Antibody design against a hemerythrin-like domain

The site on this hemerythrin-like domain-containing protein from Burkholderiales posed a problem of mixed chemistry. Its helices placed valine, isoleucine and tyrosine side chains among charged and polar ones, so an antibody Fv had to cover nonpolar surface while finding partners for the polar groups it shielded from water. Nothing was measured: all structures and outcomes described here were computed.

Target sequence: MADDVAHHAELVQELVNDHRQLLEAYHGLKRSADDGDITAFRAALARFKSLLVPHVVKEAYKVYTYLRQTLKARGDMDAYQRVNGYKAEMGHIGEAAIQFIDTYTQAQDDDIDFEQVRSALREIGVLLGDRIRREEADLYPLYRTLN

Starting Fv: VH: QVQLVQSGAEVKKPGSSVKVSCKASGGSLRRSIIGWVRQAPGQGLEWVGSVIPLLRFPNYARKFQGRVTITADKSSNIAYMELTSLRFEDTAVYYCARSFFGGGRDAFDLPDGAMDVWGQGTTVTVSS VL: QSALTQPPSASGSPGQSVTISCTGTYNDVGRYNDVSWYQQHAGKVPKLMIFEDDIRASGVPDRFSGSKSGNTASLTVSGLQAEDEADYYCSSIGSSDGETVFGGGTKLTVL

Co-folded model of the target and the binder:
């Protein structure tokens, strides 16, 4: 009770801001792929990675840990299990984005087929949008409620 | 089942550098967090830093910032820790360890950094 | 650097229970932190015993248990056996800096 500092609205706002930047970086990837511009694509890929990785790590350590610990302490084991399942599902979505980044970071310039890149980006866009929507609609409100 | 094998013991002079390797066998480090932990003679465990090999994303203890570099190779099968400007107090056993989260999942399902697989340790002795 | 405080030693007779504490600030042991416990026998590498405050690692006997209340995590060894004589370390990831931290360690002696 005495050390239960209310969760910071600043953390949720920070995570929402991350989402805005991630979507902007995603659109930068799309533009460079549409243009067939290898140099721009490499830069956009690096920027997307630099935004995604810290965001995923921050959620894992600051949001999911807090939710699990708080629900467990309250004895709400049904919600605790739902959060664990949600984390695993969101982890798979994050893996798809990371796998895309790794694939094209490792690829030689001559091996990059921008038609394949565009196809992969359409799939990543659906997954990223779904993850962002669900985090903002479900996960972050739950975090706020449990302060 | 992943096993971690580290490079051999090193004897170094003050002011020099050491680079310790940590190689996975029986699996890949690609989707893990690899931590480096040292233990000076008669002392406790001290975290040096970590890397997520897939992302080449390092995180360093503040005490070592500026003197340590933790990296992983392209295959993400070998991680390295390099410590520079060595001092006598850097004499320790240096362990690499893989972070694990129930069910054996990769780094994105492992929020607490629990280290379930440990290398055998590499003794680094700093001596004149 | 370590903000995790453990007693330097603990002891008990065979068959008894011993509890080792691990106390930190809110940023090191609290609702933002999972605590892990490691056992290290002399000359051996550390072994993960407990993760996520109270989940036993595979192969760890159920006489080892973990708990957390407020800013203090605890490792309890019940039915103490001679083989439990070892050093025990708690660990967490600090919520303010994302760094892993270890406690100073507790030498458990079986009398």
């Amino acid at each position: 009770m005495a050390d239960d500092v209310a969760h910071h609205a600043e953390l949720v706002q920070e995570l929402v801001n991350d989402h805005r930047q991630l979507l902007e970086a995603y659109h930068g990837l799309k533009r460079s792929a549409d243009d067939g511009d290898i140099t721009a694509f490499r830069a956009a890929l690096a920027r997307f990675k630099s935004l995604l990785v810290p965001h995923v790590v921050k959620e894992a350590y600051k949001v999911y840990t807090y939710l699990r610990q708080t629900l467990k302490a309250r004895g709400d084991m049904d919600a605790y299990q739902r959060v664990n399942g949600y984390k695993a599902e969101m982890g798979h979505i994050g893996e798809a984005a990371i796998q895309f980044i790794d694939t094209y970071t490792q690829a030689q310039d001559d091996d990059i087929d921008f038609e394949q890149v565009r196809s992969a980006l359409r799939e990543i866009g659906v997954l990223l949008g779904d993850r962002i929507r669900r985090e903002e609609a479900d996960l972050y409100p739950l975090y706020r409620t449990l302060n | 089942q992943v096993q971690l094998v580290q490079s051999g013991a090193e004897v170094k002079k003050p002011g020099s550098s050491v680079k310790v390797s940590c190689k996975a066998s029986g699996g890949s480090l690609r989707r893990s967090i690899i931590g480096w932990v040292r233990q000076a003679p008669g002392q406790g465990l001290e975290w040096v830093g970590s890397v997520i090999p897939l992302l080449r994303f390092p995180n360093y203890a503040r005490k070592f910032q500026g003197r340590v570099t933790i990296t992983a190779d392209k295959s993400s099968n070998i991680a390295y820790m390099e410590l520079t400007s060595l001092r006598f107090e850097d004499t320790a056993v240096y362990y690499c360890a893989r972070s694990f989260f129930g069910g054996g999942r990769d780094a994105f399902d492992l929020p607490d950094g629990a280290m379930d697989v440990w290398g055998q340790g590499t003794t680094v002795t700093v001596s004149s | 650097q370590s903000a995790l405080t453990q007693p330097p030693s603990a002891s008990g007779s065979p068959g008894q229970s011993v509890t080792i504490s691990c106390t930190g600030t809110y940023n090191d042991v609290g609702r933002y932190n999972d605590v892990s416990w490691y056992q290290q026998h002399a000359g051996k590498v550390p072994k993960l015993m407990i993760f996520e405050d109270d989940i036993r690692a595979s192969g760890v006997p159920d006489r080892f248990s973990g708990s957390k209340s407020g800013n203090t995590a605890s490792l309890t060894v019940s039915g103490l056996q001679a083989e439990d004589e070892a050093d025990y370390y708690c660990s967490s990831i600090g919520s303010s800096d994302g760094e892993t931290v270890f406690g100073g360690g507790t030498k458990l002696t079986v009398l």

Binder residues are marked HC or LC for the heavy or light chain and are numbered sequentially along each; unmarked residues belong to the target. At the start, HC Leu54, HC Leu55 and HC Phe57 covered the region around Val53 and Ile98, while acidic LC residues faced Arg68, Gln69 and Lys72. Each round applied script-chosen swaps to the incumbent, the best design so far.

Round 1 combined HC Arg30 to Asn, HC Pro111 to Phe and LC Asn33 to Thr, and scored below the starting design. The original residues had supplied, respectively, a salt bridge to Asp102, packing against Tyr61 and a backbone hydrogen bond with Gln69. The variant could not be placed reliably on the target, leaving its contacts unknown, and the starting design stayed.

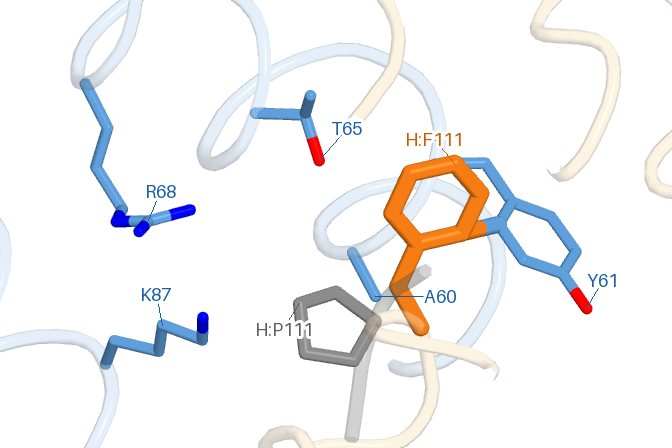
HC Pro111 to Phe near Ala60, Tyr61, Thr65, Arg68 and Lys87, with the old side chain gray, the new one orange and target residues blue. In every panel, a dashed line is a polar contact in that particular model; the discussion ignores those that don't recur across predictions.

Round 2 changed HC Phe57 to Tyr and was predicted to stabilize the complex. In the second heavy-chain loop, phenylalanine had rested on Val53; tyrosine kept that contact and also reached Val57. Broader coverage of these nonpolar side chains probably helped, even though HC Arg56 came near the like-charged Lys49. This variant became the incumbent.

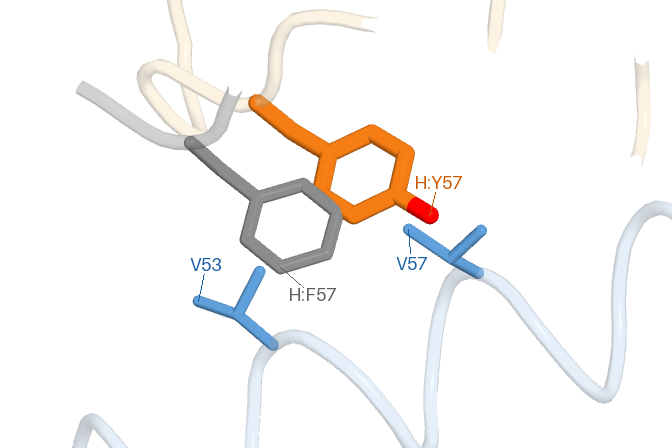
HC Phe57 to Tyr beside Val53 and Val57.

In round 3, HC Ala107 to Pro, HC Phe108 to Leu and LC Gly98 to Tyr together increased predicted affinity. Neither HC position held a persistent target contact in the incumbent or the variant. In the third light-chain loop, however, tyrosine lay against Val57, Tyr61 and Lys62, where glycine had offered no side chain. HC Phe101 also gained packing on Ala60, HC Asp109 on Asn84 and LC Tyr32 on Lys62, while LC Asp34 lost its salt bridge to Arg68. The new ring was a plausible contributor, but its effect was not isolated. All three swaps were carried forward.

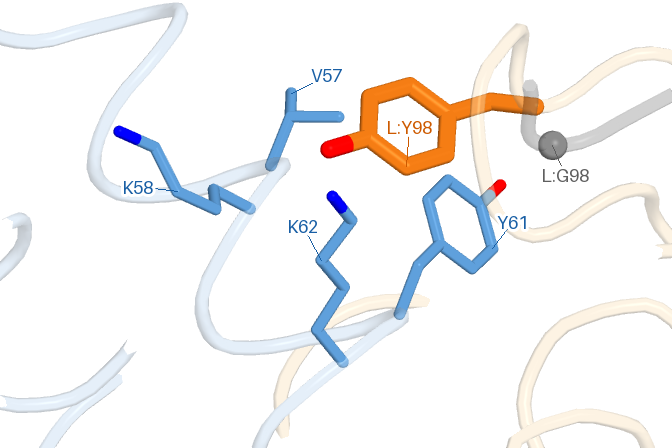
LC Gly98 to Tyr with Val57, Lys58, Tyr61 and Lys62.

Round 4, HC Leu110 to Ile, left predicted affinity about unchanged. Leucine had only grazed Arg68, and its isomer made no lasting contact. HC Asp109 lost its backbone hydrogen bond with Arg68, suggesting that this bond alone counted for little. The incumbent was retained.

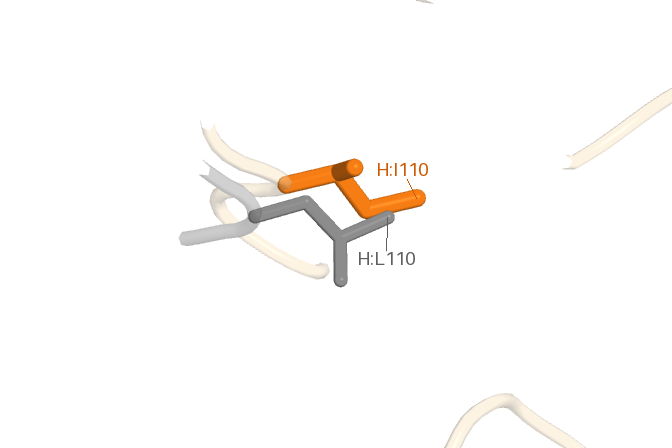
HC Leu110 to Ile, with no target residue near enough to draw.

Round 5 swapped HC Gly103 to Asn, which was computed to be unfavorable. Glycine had brushed Lys87 and Ala88, whereas asparagine found no regular partner. HC Asp109 lost its contacts with Arg68 and Asn84, and LC Glu52 its salt bridge to Lys72. Glycine may have allowed a shape of the third heavy-chain loop that asparagine disturbed, and it was kept.

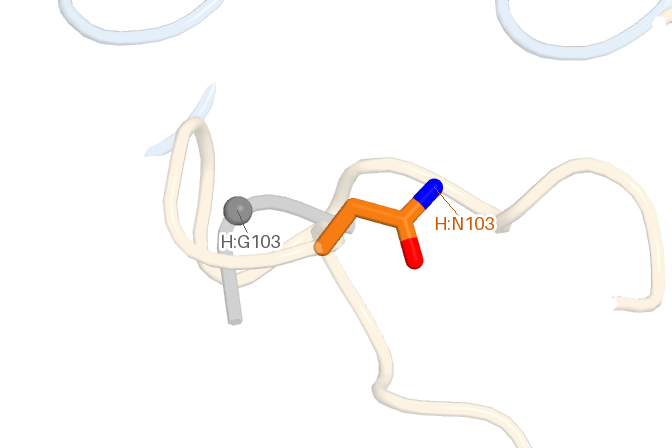
HC Gly103 to Asn, with the old binder laid onto the new pose and no target residue close enough to show.

Round 6 brought HC Ile33 to Glu, HC Leu110 to Ile and LC Ile55 to Glu, and scored below the incumbent. Marginal contacts became polar ones: HC Glu33 hydrogen-bonded to Tyr61 and LC Glu55 paired with Lys72. Meanwhile, HC Ile110 stayed clear of the target, HC Asp109 lost its hold on Arg68 and Asn84, and LC Tyr32 left Lys62. The new bonds may not have repaid those losses and the cost of stripping water from the carboxylates.

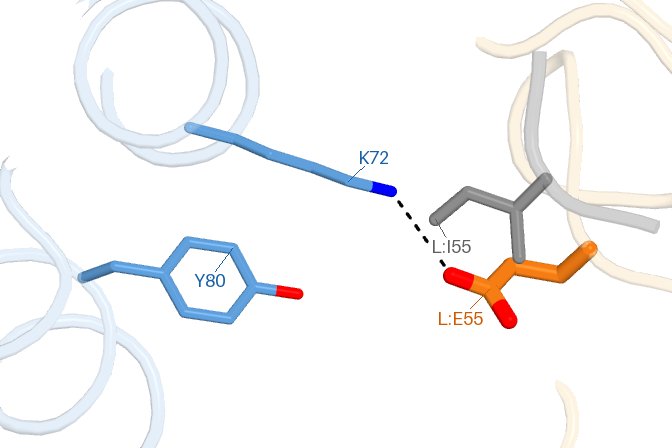
LC Ile55 to Glu beside Lys72 and Tyr80.

In round 7, HC Leu55 to Gly was predicted to destabilize the complex greatly. Leucine had spanned Val53 and Ile98; glycine merely skimmed Lys49 and Val53. The Fv shifted, and although HC Leu54 moved onto Val53, HC Tyr57 lost Val57 and HC Arg56 lost a salt bridge to Asp102. The deleted side chain had apparently served as a hydrophobic anchor for this loop.

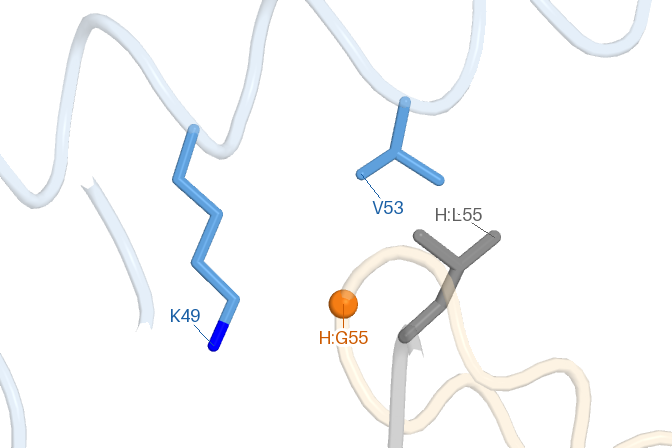
HC Leu55 to Gly near Lys49 and Val53, with the old binder superposed on the new pose.

Round 8 reversed a charge with HC Arg105 to Asp, and predicted affinity decreased. Neither residue engaged the target consistently, so direct contacts did not explain the result. An indirect effect was possible, since HC Asp109 disengaged from Arg68 and Asn84, and the salt bridge from LC Glu52 to Lys72 broke.

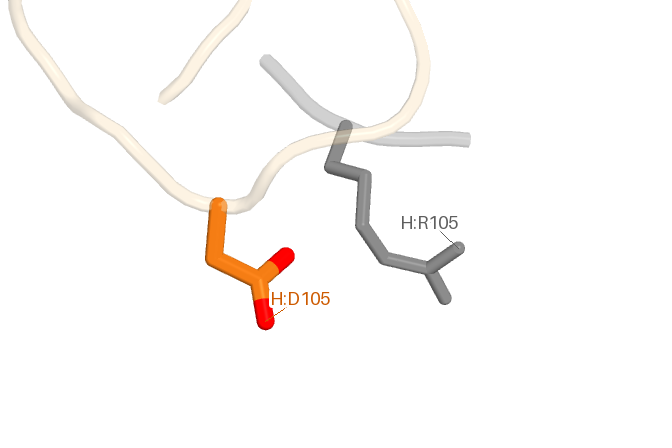
HC Arg105 to Asp, with the old binder overlaid on the new pose and no target residue within drawing range.

Round 9 joined HC Leu54 to Ile, HC Phe101 to Tyr and LC Asp34 to Glu, giving what was expected to be a much weaker binder. HC Ile54 kept Glu95 but lost Ile98, and HC Tyr101 gave up the phenylalanine's packing on Val56, Val57 and Ala60. LC Glu34 formed a salt bridge to Arg68 and lay against Gln69, where aspartate had made a hydrogen bond. Lost nonpolar contact seemed the likeliest cause, perhaps partly because a hydroxyl suited that patch poorly, but no single swap could be blamed.

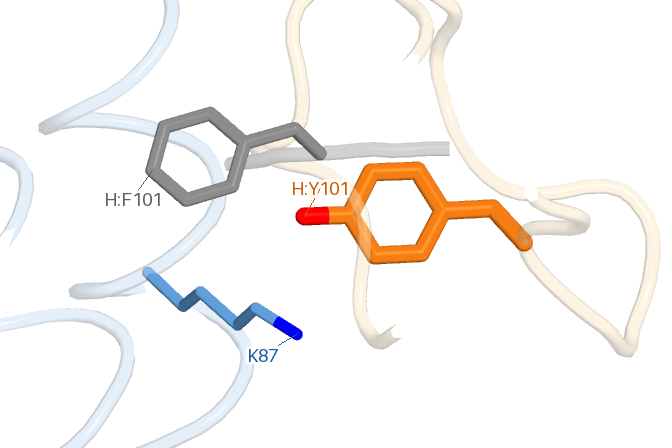
HC Phe101 to Tyr near Lys87, with the old binder laid onto the new pose.

Round 10 tried LC Ile55 to Glu alone, and it was computed to be unfavorable. Isoleucine had lightly touched Lys72 and Tyr80. Glutamate again formed a salt bridge with Lys72, but LC Glu52 lost its own bridge to that lysine, and HC Asp109 lost its contacts. With acidic residues already serving Lys72, another carboxylate probably brought more competition than attraction.

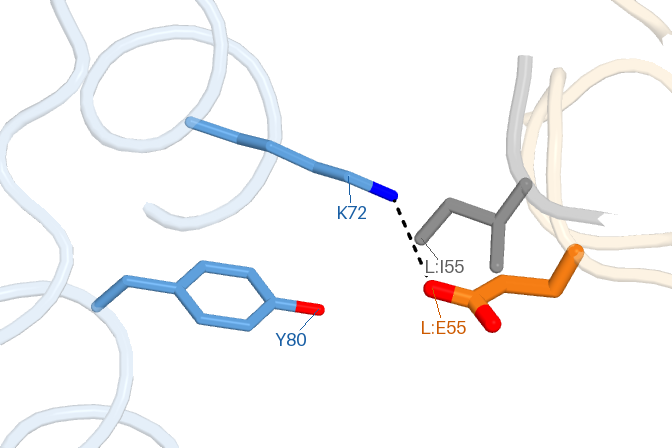
LC Ile55 to Glu with Lys72 and Tyr80.

Round 11 made the swaps LC Tyr32 to Thr, LC Asp54 to Trp and LC Tyr98 to Gln, and scored far below the incumbent. LC Tyr32 had nestled against His7, Lys62 and Tyr66 and hydrogen-bonded to Tyr143; threonine retained only Tyr66. LC Trp54 traded the salt bridge to Lys72 for a glancing contact with Ala73, and LC Gln98 held only Tyr61. The pose moved as well. Aromatic coverage and charge pairing were lost together, so their costs could not be separated.

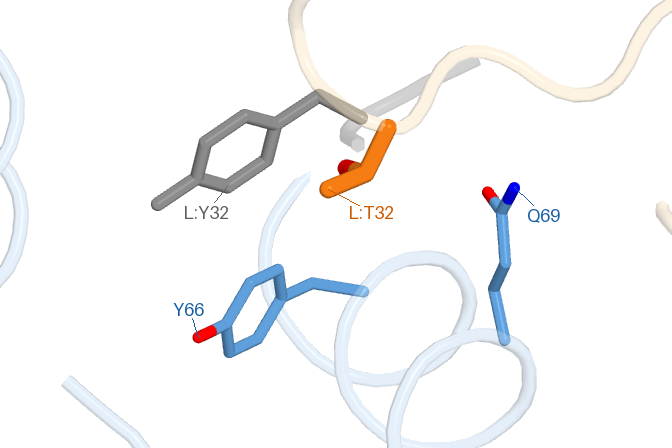
LC Tyr32 to Thr near Tyr66 and Gln69, with the old binder superposed on the new pose.

With LC Tyr98 to Trp in round 12, predicted affinity decreased sharply. Tryptophan still covered Val57 and Tyr61 but no longer packed against Lys62. LC Tyr32 also lost that lysine, and HC Asp109 came away from Arg68 and Asn84. An aromatic ring was evidently not enough, and the bulkier indole may have fitted poorly among its neighbors.

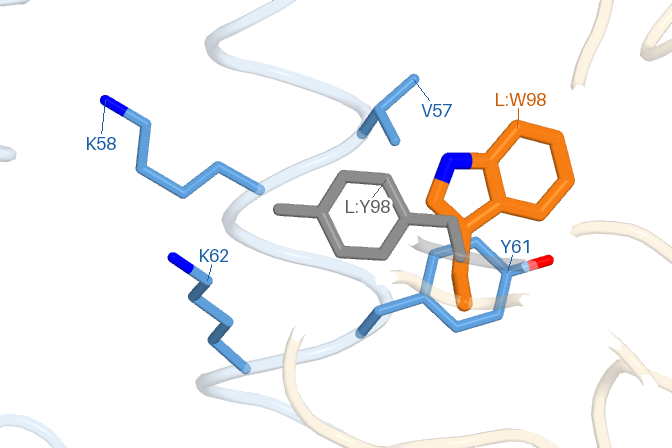
LC Tyr98 to Trp beside Val57, Lys58, Tyr61 and Lys62.

Round 13, LC Asn33 to Ile, was predicted to destabilize the complex severely. Asparagine had made only faint contact with Thr65 and Gln69, while isoleucine settled onto Thr65. The Fv moved, separating HC Leu54 from Glu95 and HC Asp109 from Arg68 and Asn84. The branched nonpolar side chain seemed to gain local packing at the expense of the wider fit.

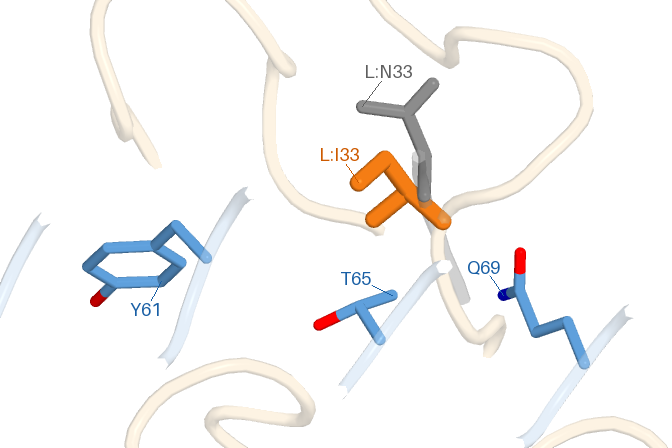
LC Asn33 to Ile with Tyr61, Thr65 and Gln69.

Round 14 shortened LC Glu52 to Asp and scored below the incumbent. Aspartate preserved the salt bridges to Arg68 and Lys72 and the hydrogen bonds with Lys72 and Tyr80, but lost glutamate's packing against those last two residues. HC Asp109 also disengaged, and new salt bridges from LC Asp34 and LC Asp53 did not compensate. Glutamate's extra methylene therefore appeared to add something beyond charge.

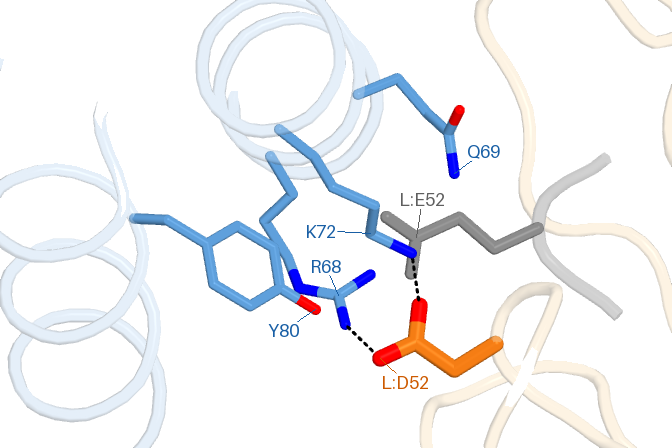
LC Glu52 to Asp among Arg68, Gln69, Lys72 and Tyr80.

In round 15, HC Leu54 to Phe, HC Phe101 to Leu and HC Asp109 to Asn were together computed to be highly unfavorable. HC Phe54 kept Ile98 but lost Glu95, HC Leu101 left the patch of Val56, Val57 and Ala60, and HC Asn109 moved from Arg68 and Asn84 to Lys87 and Ala88. In the altered pose, HC Asp112 lost its salt bridge to Lys87. As in round 9, replacing HC Phe101 accompanied a large decline, but HC Leu54 had changed both times too.

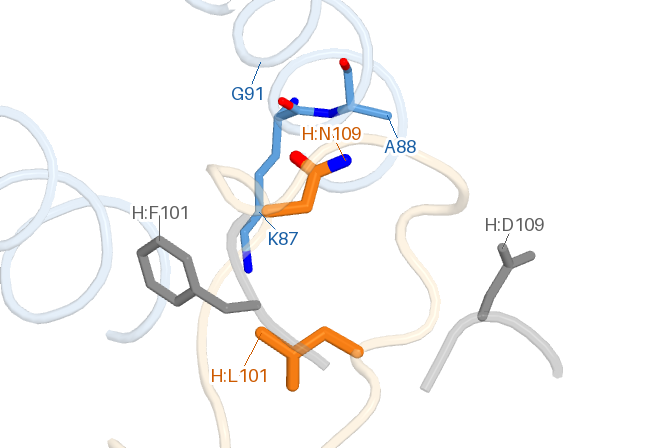
HC Asp109 to Asn and HC Phe101 to Leu with Lys87, Ala88 and Gly91, the old binder overlaid on the new pose.

Round 16 changed LC Tyr98 to Leu, and the variant was expected to be a weaker binder. Leucine reached Tyr61 but neither Val57 nor Lys62. As the Fv repositioned, HC Leu110 moved onto Val57 and Ala60, while HC Phe101 lost Val56 and Ala60. Taken with the tryptophan result, this suggested that tyrosine's particular shape and reach mattered more than hydrophobicity alone.

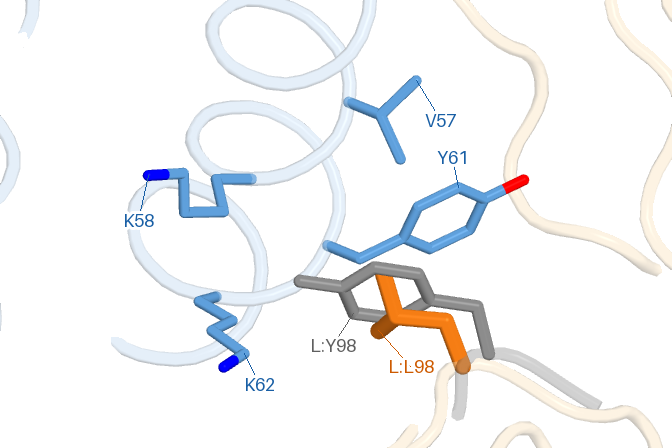
LC Tyr98 to Leu near Val57, Lys58, Tyr61 and Lys62.

Round 17 swapped HC Asp112 to Trp, and predicted affinity decreased steeply. Aspartate had lain against Tyr61 and paired with Lys87. Tryptophan covered Val57, Ala60 and Tyr61 but forfeited the salt bridge, and the pose changed, costing contacts from HC Leu54 and HC Asp109. The large ring may have crowded a surface already occupied by HC Phe101 and LC Tyr98.

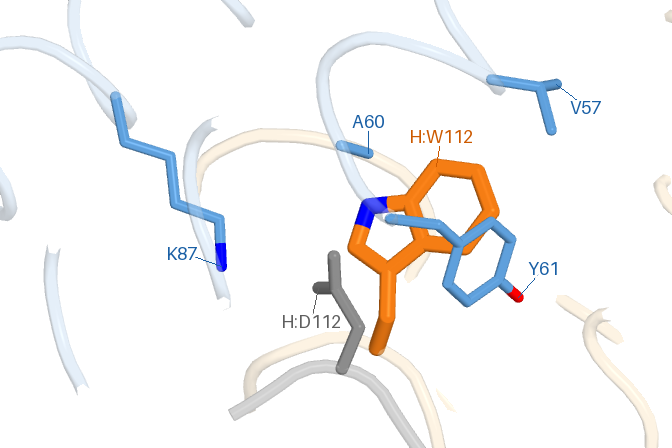
HC Asp112 to Trp with Val57, Ala60, Tyr61 and Lys87, the old binder laid onto the new pose.

The best design overall was the incumbent from round 3, carrying HC Phe57 to Tyr, HC Ala107 to Pro, HC Phe108 to Leu and LC Gly98 to Tyr. It scored far above the start, and its interface was predicted with moderate confidence.

Final Fv: VH: QVQLVQSGAEVKKPGSSVKVSCKASGGSLRRSIIGWVRQAPGQGLEWVGSVIPLLRYPNYARKFQGRVTITADKSSNIAYMELTSLRFEDTAVYYCARSFFGGGRDPLDLPDGAMDVWGQGTTVTVSS VL: QSALTQPPSASGSPGQSVTISCTGTYNDVGRYNDVSWYQQHAGKVPKLMIFEDDIRASGVPDRFSGSKSGNTASLTVSGLQAEDEADYYCSSIGSSDYETVFGGGTKLTVL

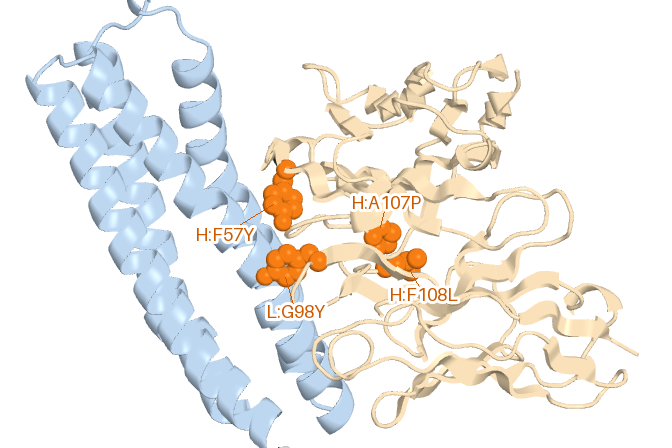
The whole final complex, with the target pale blue, the binder pale orange and side chains that differ from the start as orange spheres.

The predictions favored closely fitted nonpolar and aromatic side chains along the target's hydrophobic stretch: HC Leu55 on Val53 and Ile98, HC Tyr57 on Val53 and Val57, and LC Tyr98 across Val57, Tyr61 and Lys62. HC Leu54, HC Phe101 and LC Tyr32 also looked worth keeping, though they were changed only in combinations. At the basic residues, the predictions favored well-placed acids, notably the full length of LC Glu52 at Arg68 and Lys72, and HC Asp112 at Lys87.

They disfavored removing the HC Leu55 side chain, putting tryptophan or leucine in place of LC Tyr98, and adding another acid beside Lys72. Sparse contact did not make a position free to change, as HC Gly103, HC Arg105 and LC Asn33 showed. Nor was an extra salt bridge a reliable gain, since the one from LC Asp34 to Arg68 returned in many variants that scored below the incumbent. The predictions favored extending coverage of the valines and Tyr61 while preserving the pose that let both chains meet the target.